The target was large ribosomal subunit protein uL24 from Buchnera aphidicola subsp. Schizaphis graminum.

Target sequence: MALKLRRNDEIIILTGKDKGKKGIIKNILSSNKAIVNGLNLVKKHQKPLPSQNKNGGILEKEAPIQISNIAIFNPELKKADRIGFRFEEGKKVRFFKSNKKTIK

Starting minibinder sequence: MEELLEELKFNVSTMYDHGVNDIVFQFDDGEVDYYFELKYDPKDPSKILVTIVGIDNEEKVTAEEKQALEDKLTEVAKEFIKQQ

Computed backbone of the complex, before any changes:
Amino acid sequence: MALKLRRNDEIIILTGKDKGKKGIIKNILSSNKAIVNGLNLVKKHQKPLPSQNKNGGILEKEAPIQISNIAIFNPELKKADRIGFRFEEGKKVRFFKSNKKTIK
Amino acid sequence: MEELLEELKFNVSTMYDHGVNDIVFQFDDGEVDYYFELKYDPKDPSKILVTIVGIDNEEKVTAEEKQALEDKLTEVAKEFIKQQ
């Protein structure tokens, strides 16, 4: 599995009610979805945890977003961009395709 | 190892909080880039499992090291979920 997007990447939403909003990836799911901090919030009925530290109730939580509906945000060019892979000093790294800058 | 364990615990917590059961996450230890899959069944937390689904620079990791890492992370995930 090659992950172009990773936790802590800044992304921009390409479609839907949150189109144009930026966010930071919280998690990547194997179903080609991502959870983005503070975006795509829905109300969820949460059951109590097996541990005794959490009670259930209705909470607002980030729902998964299809990865095809988000893109990496290029902060230098201030726009949605694409991710490429290349080798630097024998290590595979990601780079912004528009300006060829390495993504850290 | 502490950084990897913190990453694992974050993903276990988030998986529980969002009601998802199929998180993948990446971890770069400076030489090897690992891709982990975390599977969780909320009806039976003792079944939580961490597997390696990809490795960049794979030639630097033996099959025995891979298995040991999966076993260690699974053990930590099982213990951490009990505390949730």

All structures and effects on binding here are a model's predictions, presumably reasonable guesses but not measurements.

The first variant carried V24F, in the binder's first strand. Val24 lay against target Leu3, Ile28 and Ser30 and paired its backbone with that of Ile28. Predicted affinity stayed about level, and the change was not kept. The variant could not be placed reliably on the target, so it remained doubtful whether the ring fitted.

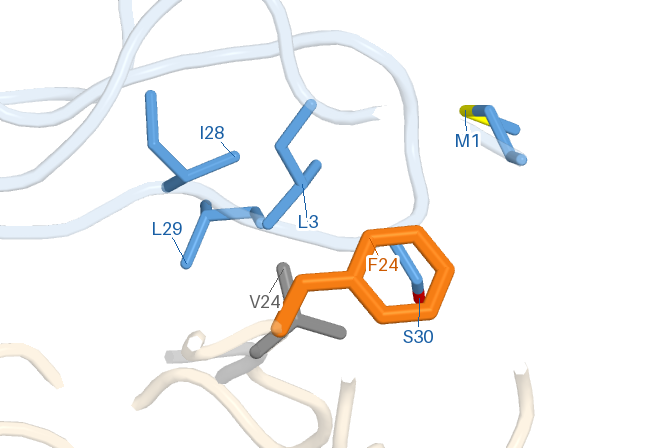
V24F with target Leu3, Ile28 and Ser30, showing the old side chain in gray, the new one in orange and target residues in blue. In every panel, a dashed line is a polar contact in that particular model; the text follows the consensus of the predictions, so the two can differ.

D17Q removed a charge from the first helix, where Asp17 formed a salt bridge with target Lys54 and a backbone hydrogen bond to target Lys61. The predicted effect was neutral, and Asp17 stayed. Gln17 kept the backbone bond, rested against Lys61 and hydrogen-bonded to target Lys26, perhaps making up for the lost salt bridge.

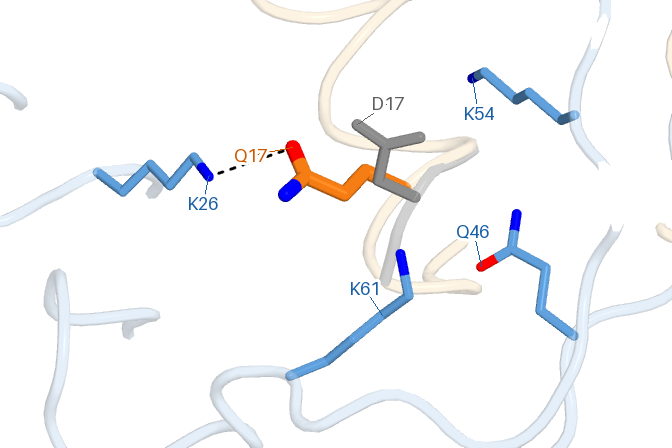
D17Q with target Lys26, Gln46, Lys54 and Lys61.

Q26N and I55A came together. Gln26, in the first strand, leaned on target Arg6, while Ile55, in the third, had no lasting contact with the target. Predicted affinity rose slightly, making this the best design so far. Asn26 still met Arg6, Ala55 made no steady contact, and binder Asp17 lost its salt bridge to target Lys54. These contacts did not explain the gain or show which change produced it.

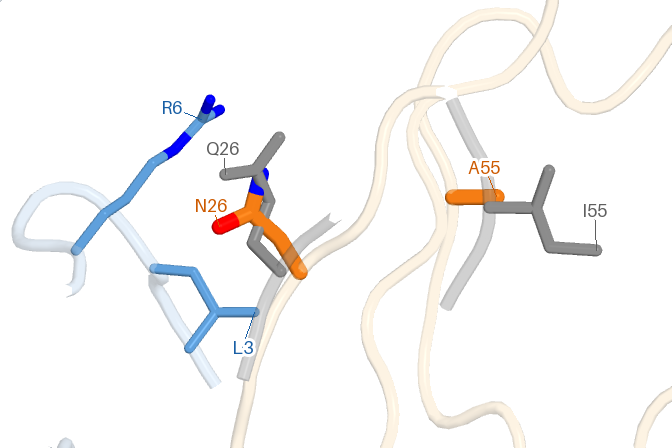
Q26N and I55A with target Leu3 and Arg6.

The next variant combined I23V in the first strand with G54A in the third. Ile23 rested on target Leu29, and Gly54 had no consistent target partner. The predicted effect was strongly negative, and both changes were dropped. No reliable binding arrangement emerged, so there were no contacts from which to apportion the loss.

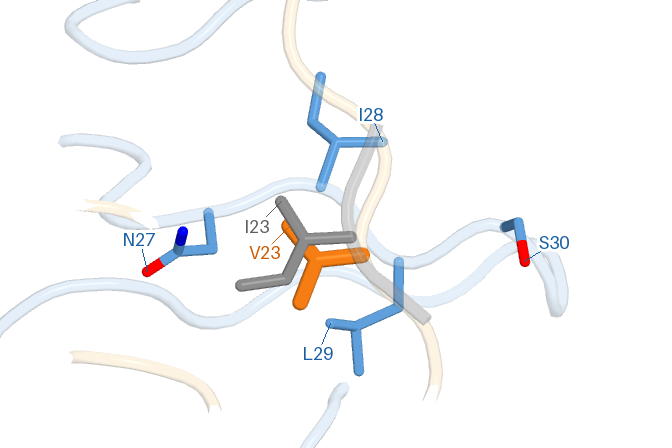
I23V, from the paired variant, with target Asn27, Ile28, Leu29 and Ser30.

I23V was then tried alone, shortening the side chain that touched target Leu29. Predicted affinity hardly moved, and Ile23 was retained. Val23 only grazed target Asn27, Ile28 and Leu29, while binder Val24 picked up contact with Leu29. The preceding loss therefore seemed to come from G54A or the combination, possibly because the binder's fold had little room for a side chain at position 54.

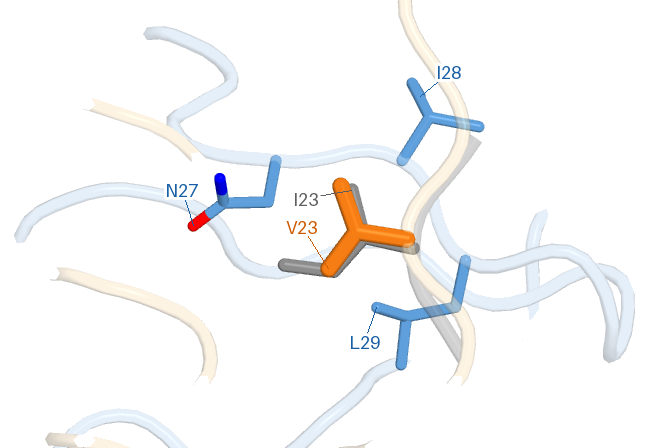
I23V with target Asn27, Ile28 and Leu29.

In the first helix, N11D replaced an asparagine that hydrogen-bonded to target Asn27. Predicted affinity fell, and the change was set aside. The variant's position on the target was uncertain. Aspartate has nearly the shape of asparagine but adds a charge and lacks the amide's hydrogen bond donor, which the link to Asn27 may have needed.

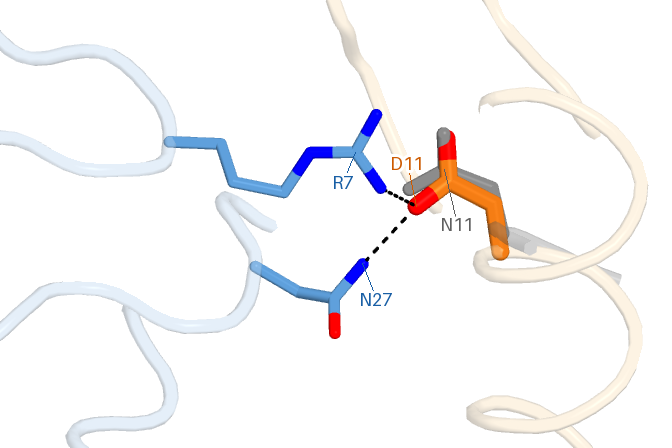
N11D with target Arg7 and Asn27.

Y35A removed a ring from the second strand, where Tyr35 touched target Leu3 and hydrogen-bonded to target Arg6. The predicted effect was positive, and this became the best design so far. Ala35 merely brushed target Met1, and contacts elsewhere were lost too, including that of binder Val20 with target Ile35. The contacts did not account for the gain, though the tyrosine may have crowded the target's N-terminal segment.

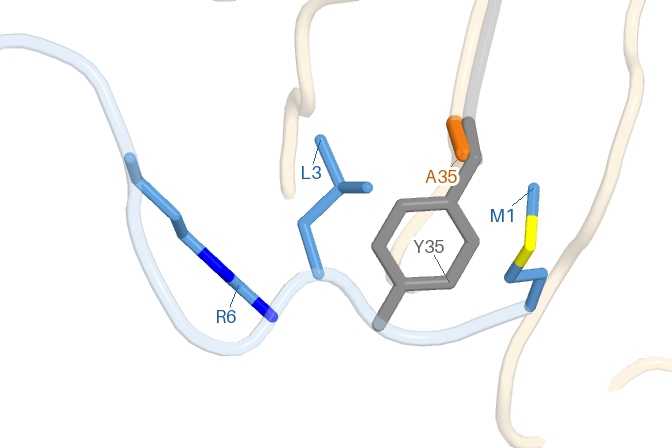
Y35A with target Met1, Leu3 and Arg6.

N57R put a positive charge in a binder loop, where Asn57 lightly touched target Gly90 and Lys91. Predicted affinity went down, so Asn57 stayed. Arg57 only skimmed Gly90, and although some polar contacts formed elsewhere, binder Asp56 lost both its packing and its salt bridge with target Lys92. Repulsion between the arginine and these lysines was a plausible cause.

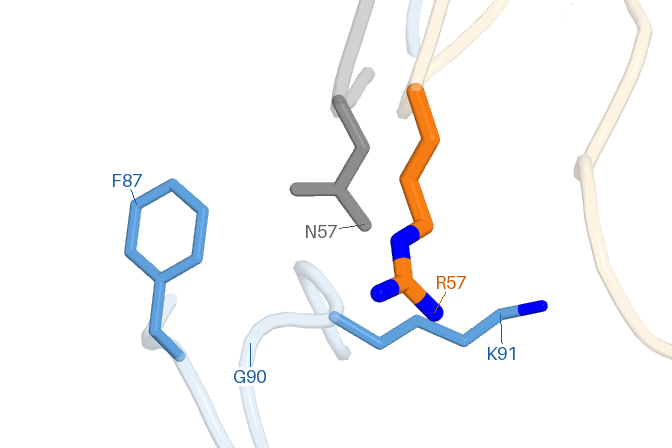
N57R with target Phe87, Gly90 and Lys91.

With N26W, a large aromatic group replaced the first-strand asparagine lying against target Leu3 and Arg6. The change had a negative predicted effect and was discarded. Trp26 met the same target residues, while binder Thr14 lost contact with target Lys26. The ring found no new partner, and its bulk may have shifted how the binder sat.

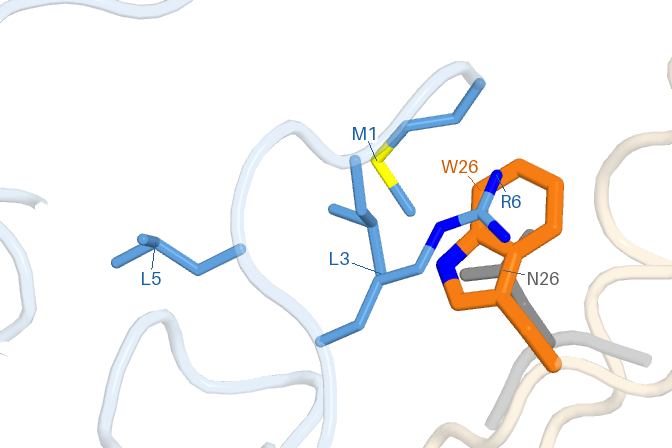
N26W with target Met1, Leu3, Leu5 and Arg6.

N57Q lengthened the loop residue that grazed target Gly90 and Lys91 while leaving it uncharged. Predicted affinity was essentially unchanged, and the variant was not adopted. Gln57 hydrogen-bonded to the Gly90 backbone and lay against Lys91, but binder Asp56 lost its salt bridge to target Lys92. Since N57R had also broken that bridge, its loss alone probably did not explain the arginine result.

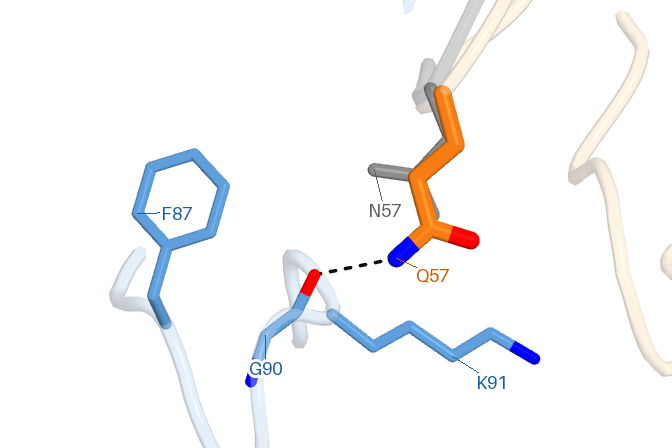
N57Q with target Phe87, Gly90 and Lys91.

D56V altered the third-strand aspartate that rested against target Lys92 and paired with its charge. Predicted affinity fell sharply, and Asp56 was kept. The model gave no dependable arrangement for the complex. Valine presumably gave up the charge attraction while being too short to reach other partners.

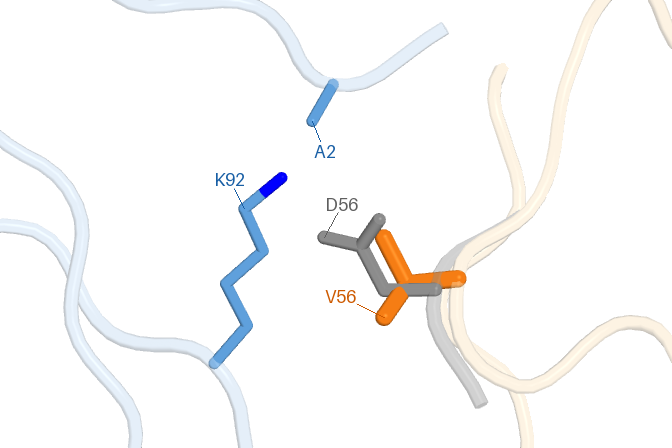
D56V with target Ala2 and Lys92.

F10Q and H18N were made together in the first helix. Phe10 lay against target Arg7 and Lys26. His18 touched target Ile35 and Glu62 and hydrogen-bonded to Lys26 and the Glu62 backbone. The predicted effect was negative, and neither change was carried forward. Gln10 hydrogen-bonded to Arg7, and Asn18 to Lys26 and Glu62, but the packing of both rings was gone, as was the salt bridge from binder Asp33 to target Arg6. Hydrogen bonds apparently could not replace these contacts, although neither change was tested alone.

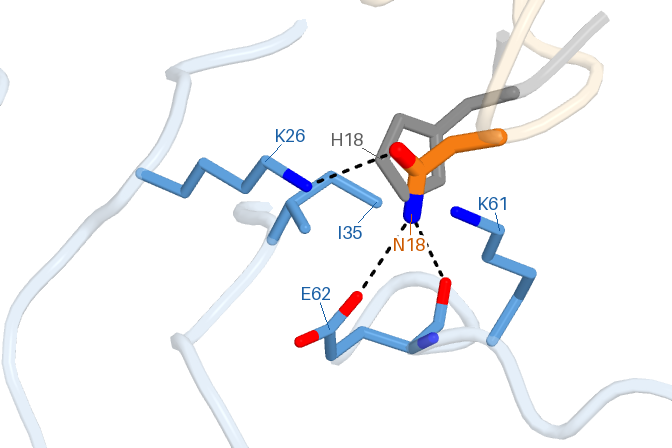
H18N with target Lys26, Ile35, Lys61 and Glu62.

D56W returned to the aspartate that formed a salt bridge with target Lys92. Predicted affinity held about steady, leaving the best design so far in place. Trp56 spread across target Ala2, Arg6, Phe85, Lys92, Val93 and Arg94, and binder Val53 gained a backbone pairing with target Met1. This broad contact probably offset the missing charge in a way that valine could not.

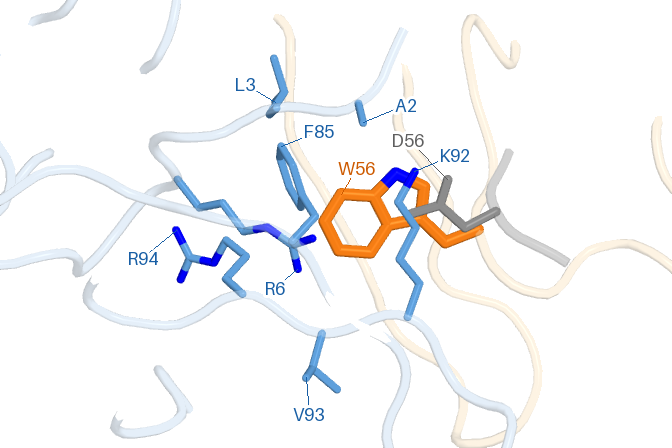
D56W with target Ala2, Arg6, Phe85, Lys92, Val93 and Arg94.

N26Q restored the original glutamine where Asn26 contacted target Leu3 and Arg6. Predicted affinity dropped, and Asn26 remained. Gln26 kept both contacts and added hydrogen bonds to Arg6 and the Leu3 backbone. However, binder Asp22 lost its backbone pairing with target Ser30, and binder Asp56 no longer lay against target Lys92. Together with N26W, this suggested that longer side chains here disturbed the fit elsewhere, and that Q26N had contributed to the earlier slight gain.

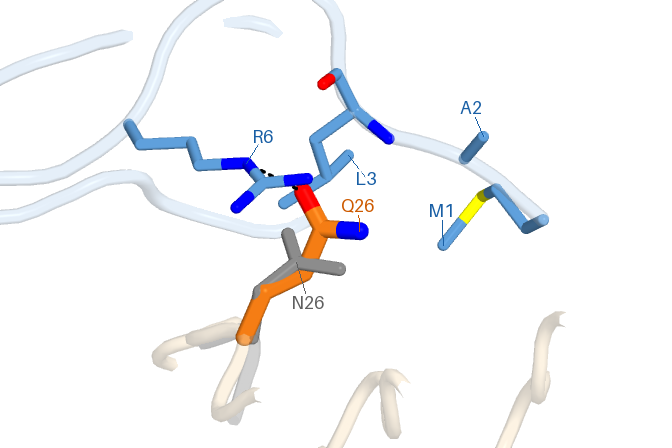
N26Q with target Met1, Ala2, Leu3 and Arg6.

Another variant paired D17E in the first helix with A77V in the second. Asp17 by then only brushed target Lys61, and Ala77 made no regular target contact. The predicted effect was negligible, and the pair was not kept. Glu17 formed salt bridges with target Lys26 and Lys61, while Val77 found no partner. Salt bridges between flexible side chains may have repaid little more than the cost of ordering them and displacing water.

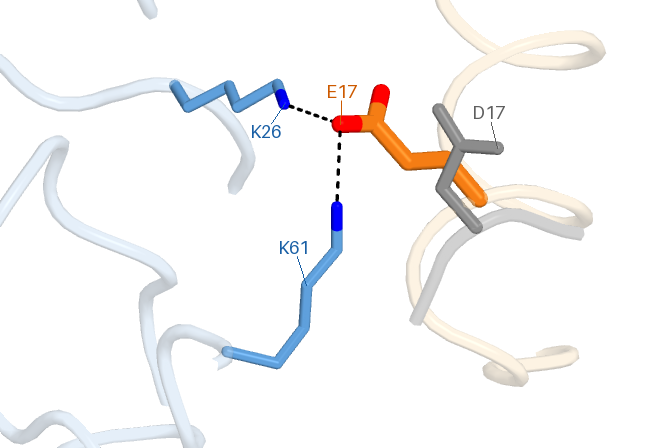
D17E with target Lys26 and Lys61.

D22V placed a hydrophobic residue in the first strand, where Asp22 hydrogen-bonded to target Ser30 through both backbone and side chain. A large fall in predicted affinity followed, and the change was rejected. The binder could no longer be positioned with confidence. Valine generally suits strands, so the likelier cause was the loss of a polar partner for the serine.

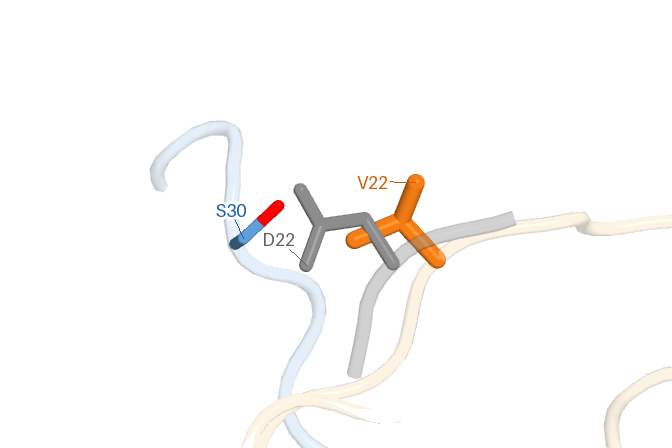
D22V with target Ser30.

D56E kept the charge but lengthened the side chain that met target Lys92. The predicted effect was negative, so Asp56 again stayed. Glu56 preserved the packing and salt bridge with Lys92 and also reached target Ala2, while binder His18 traded a hydrogen bond to target Lys26 for one to target Glu62. The contacts offered no clear explanation, but charge alone did not appear sufficient here.

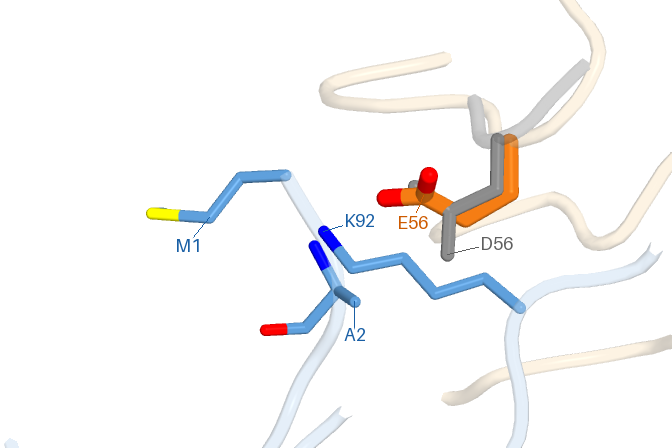
D56E with target Met1, Ala2 and Lys92.

T14S removed a methyl group in the first helix, where Thr14 touched target Lys26 and hydrogen-bonded to target Asn27. Predicted affinity rose, and the change was kept. Ser14 held the bond to Asn27 but no longer touched Lys26, which formed a salt bridge with binder Asp17. Binder Val20 regained contact with target Ile35, and binder Asp22 bonded to the backbone of target Ser31. The smaller residue may have let the helix and the adjoining strand settle more comfortably.

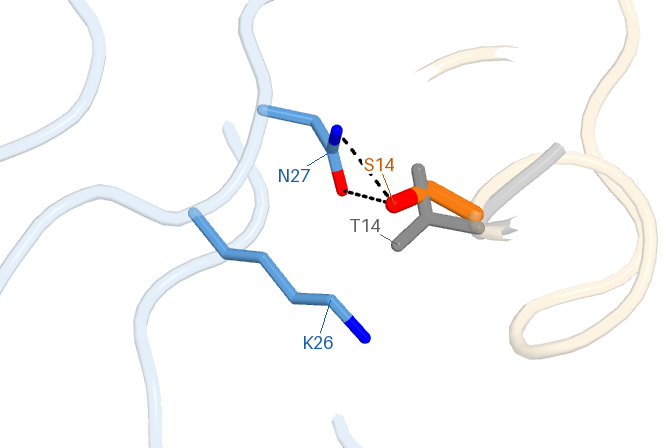
T14S with target Lys26 and Asn27.

That variant was the best overall, carrying T14S, Q26N, Y35A and I55A. Its predicted affinity was far above that of the starting design, and its interface was modelled with moderate confidence.

Final sequence: MEELLEELKFNVSSMYDHGVNDIVFNFDDGEVDYAFELKYDPKDPSKILVTIVGADNEEKVTAEEKQALEDKLTEVAKEFIKQQ

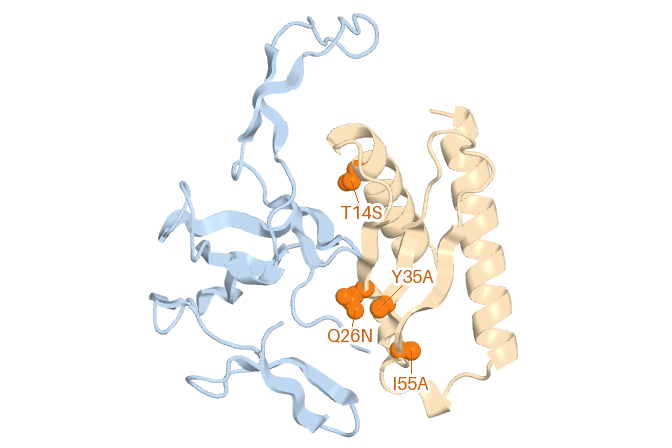
The final complex, with the target in pale blue, the binder in pale orange and the side chains changed from the start as orange spheres.

Overall, the predictions favored a binder whose first strand paired with the target backbone, joining binder Asp22 to target Ser30 and binder Val24 to target Ile28. At position 22 they preferred a polar side chain able to bond to the target's serines. In the binder's first helix they favored an amide at 11 and a small hydroxyl residue at 14, both facing target Asn27. The rings at binder positions 10 and 18, which between them covered target Arg7, Lys26, Ile35 and Glu62, fared better than a pair of amides.

Near target Leu3 and Arg6, the predictions favored compact binder residues, Asn26 and Ala35. Binder Glu7, Asp17, Asp28 and Asp33 complemented target Arg7, Lys26, Lys91 and Arg6, respectively. Beside target Lys92, binder position 56 did about equally well with a short aspartate or a broadly packing tryptophan.

The changes to avoid, as predicted, were valine at 22 or 56, glutamate at 56, aspartate at 11, glutamine or tryptophan at 26, arginine at 57 and probably alanine at 54. Extra contacts often failed to raise predicted affinity, and every variant that did raise it had made side chains smaller.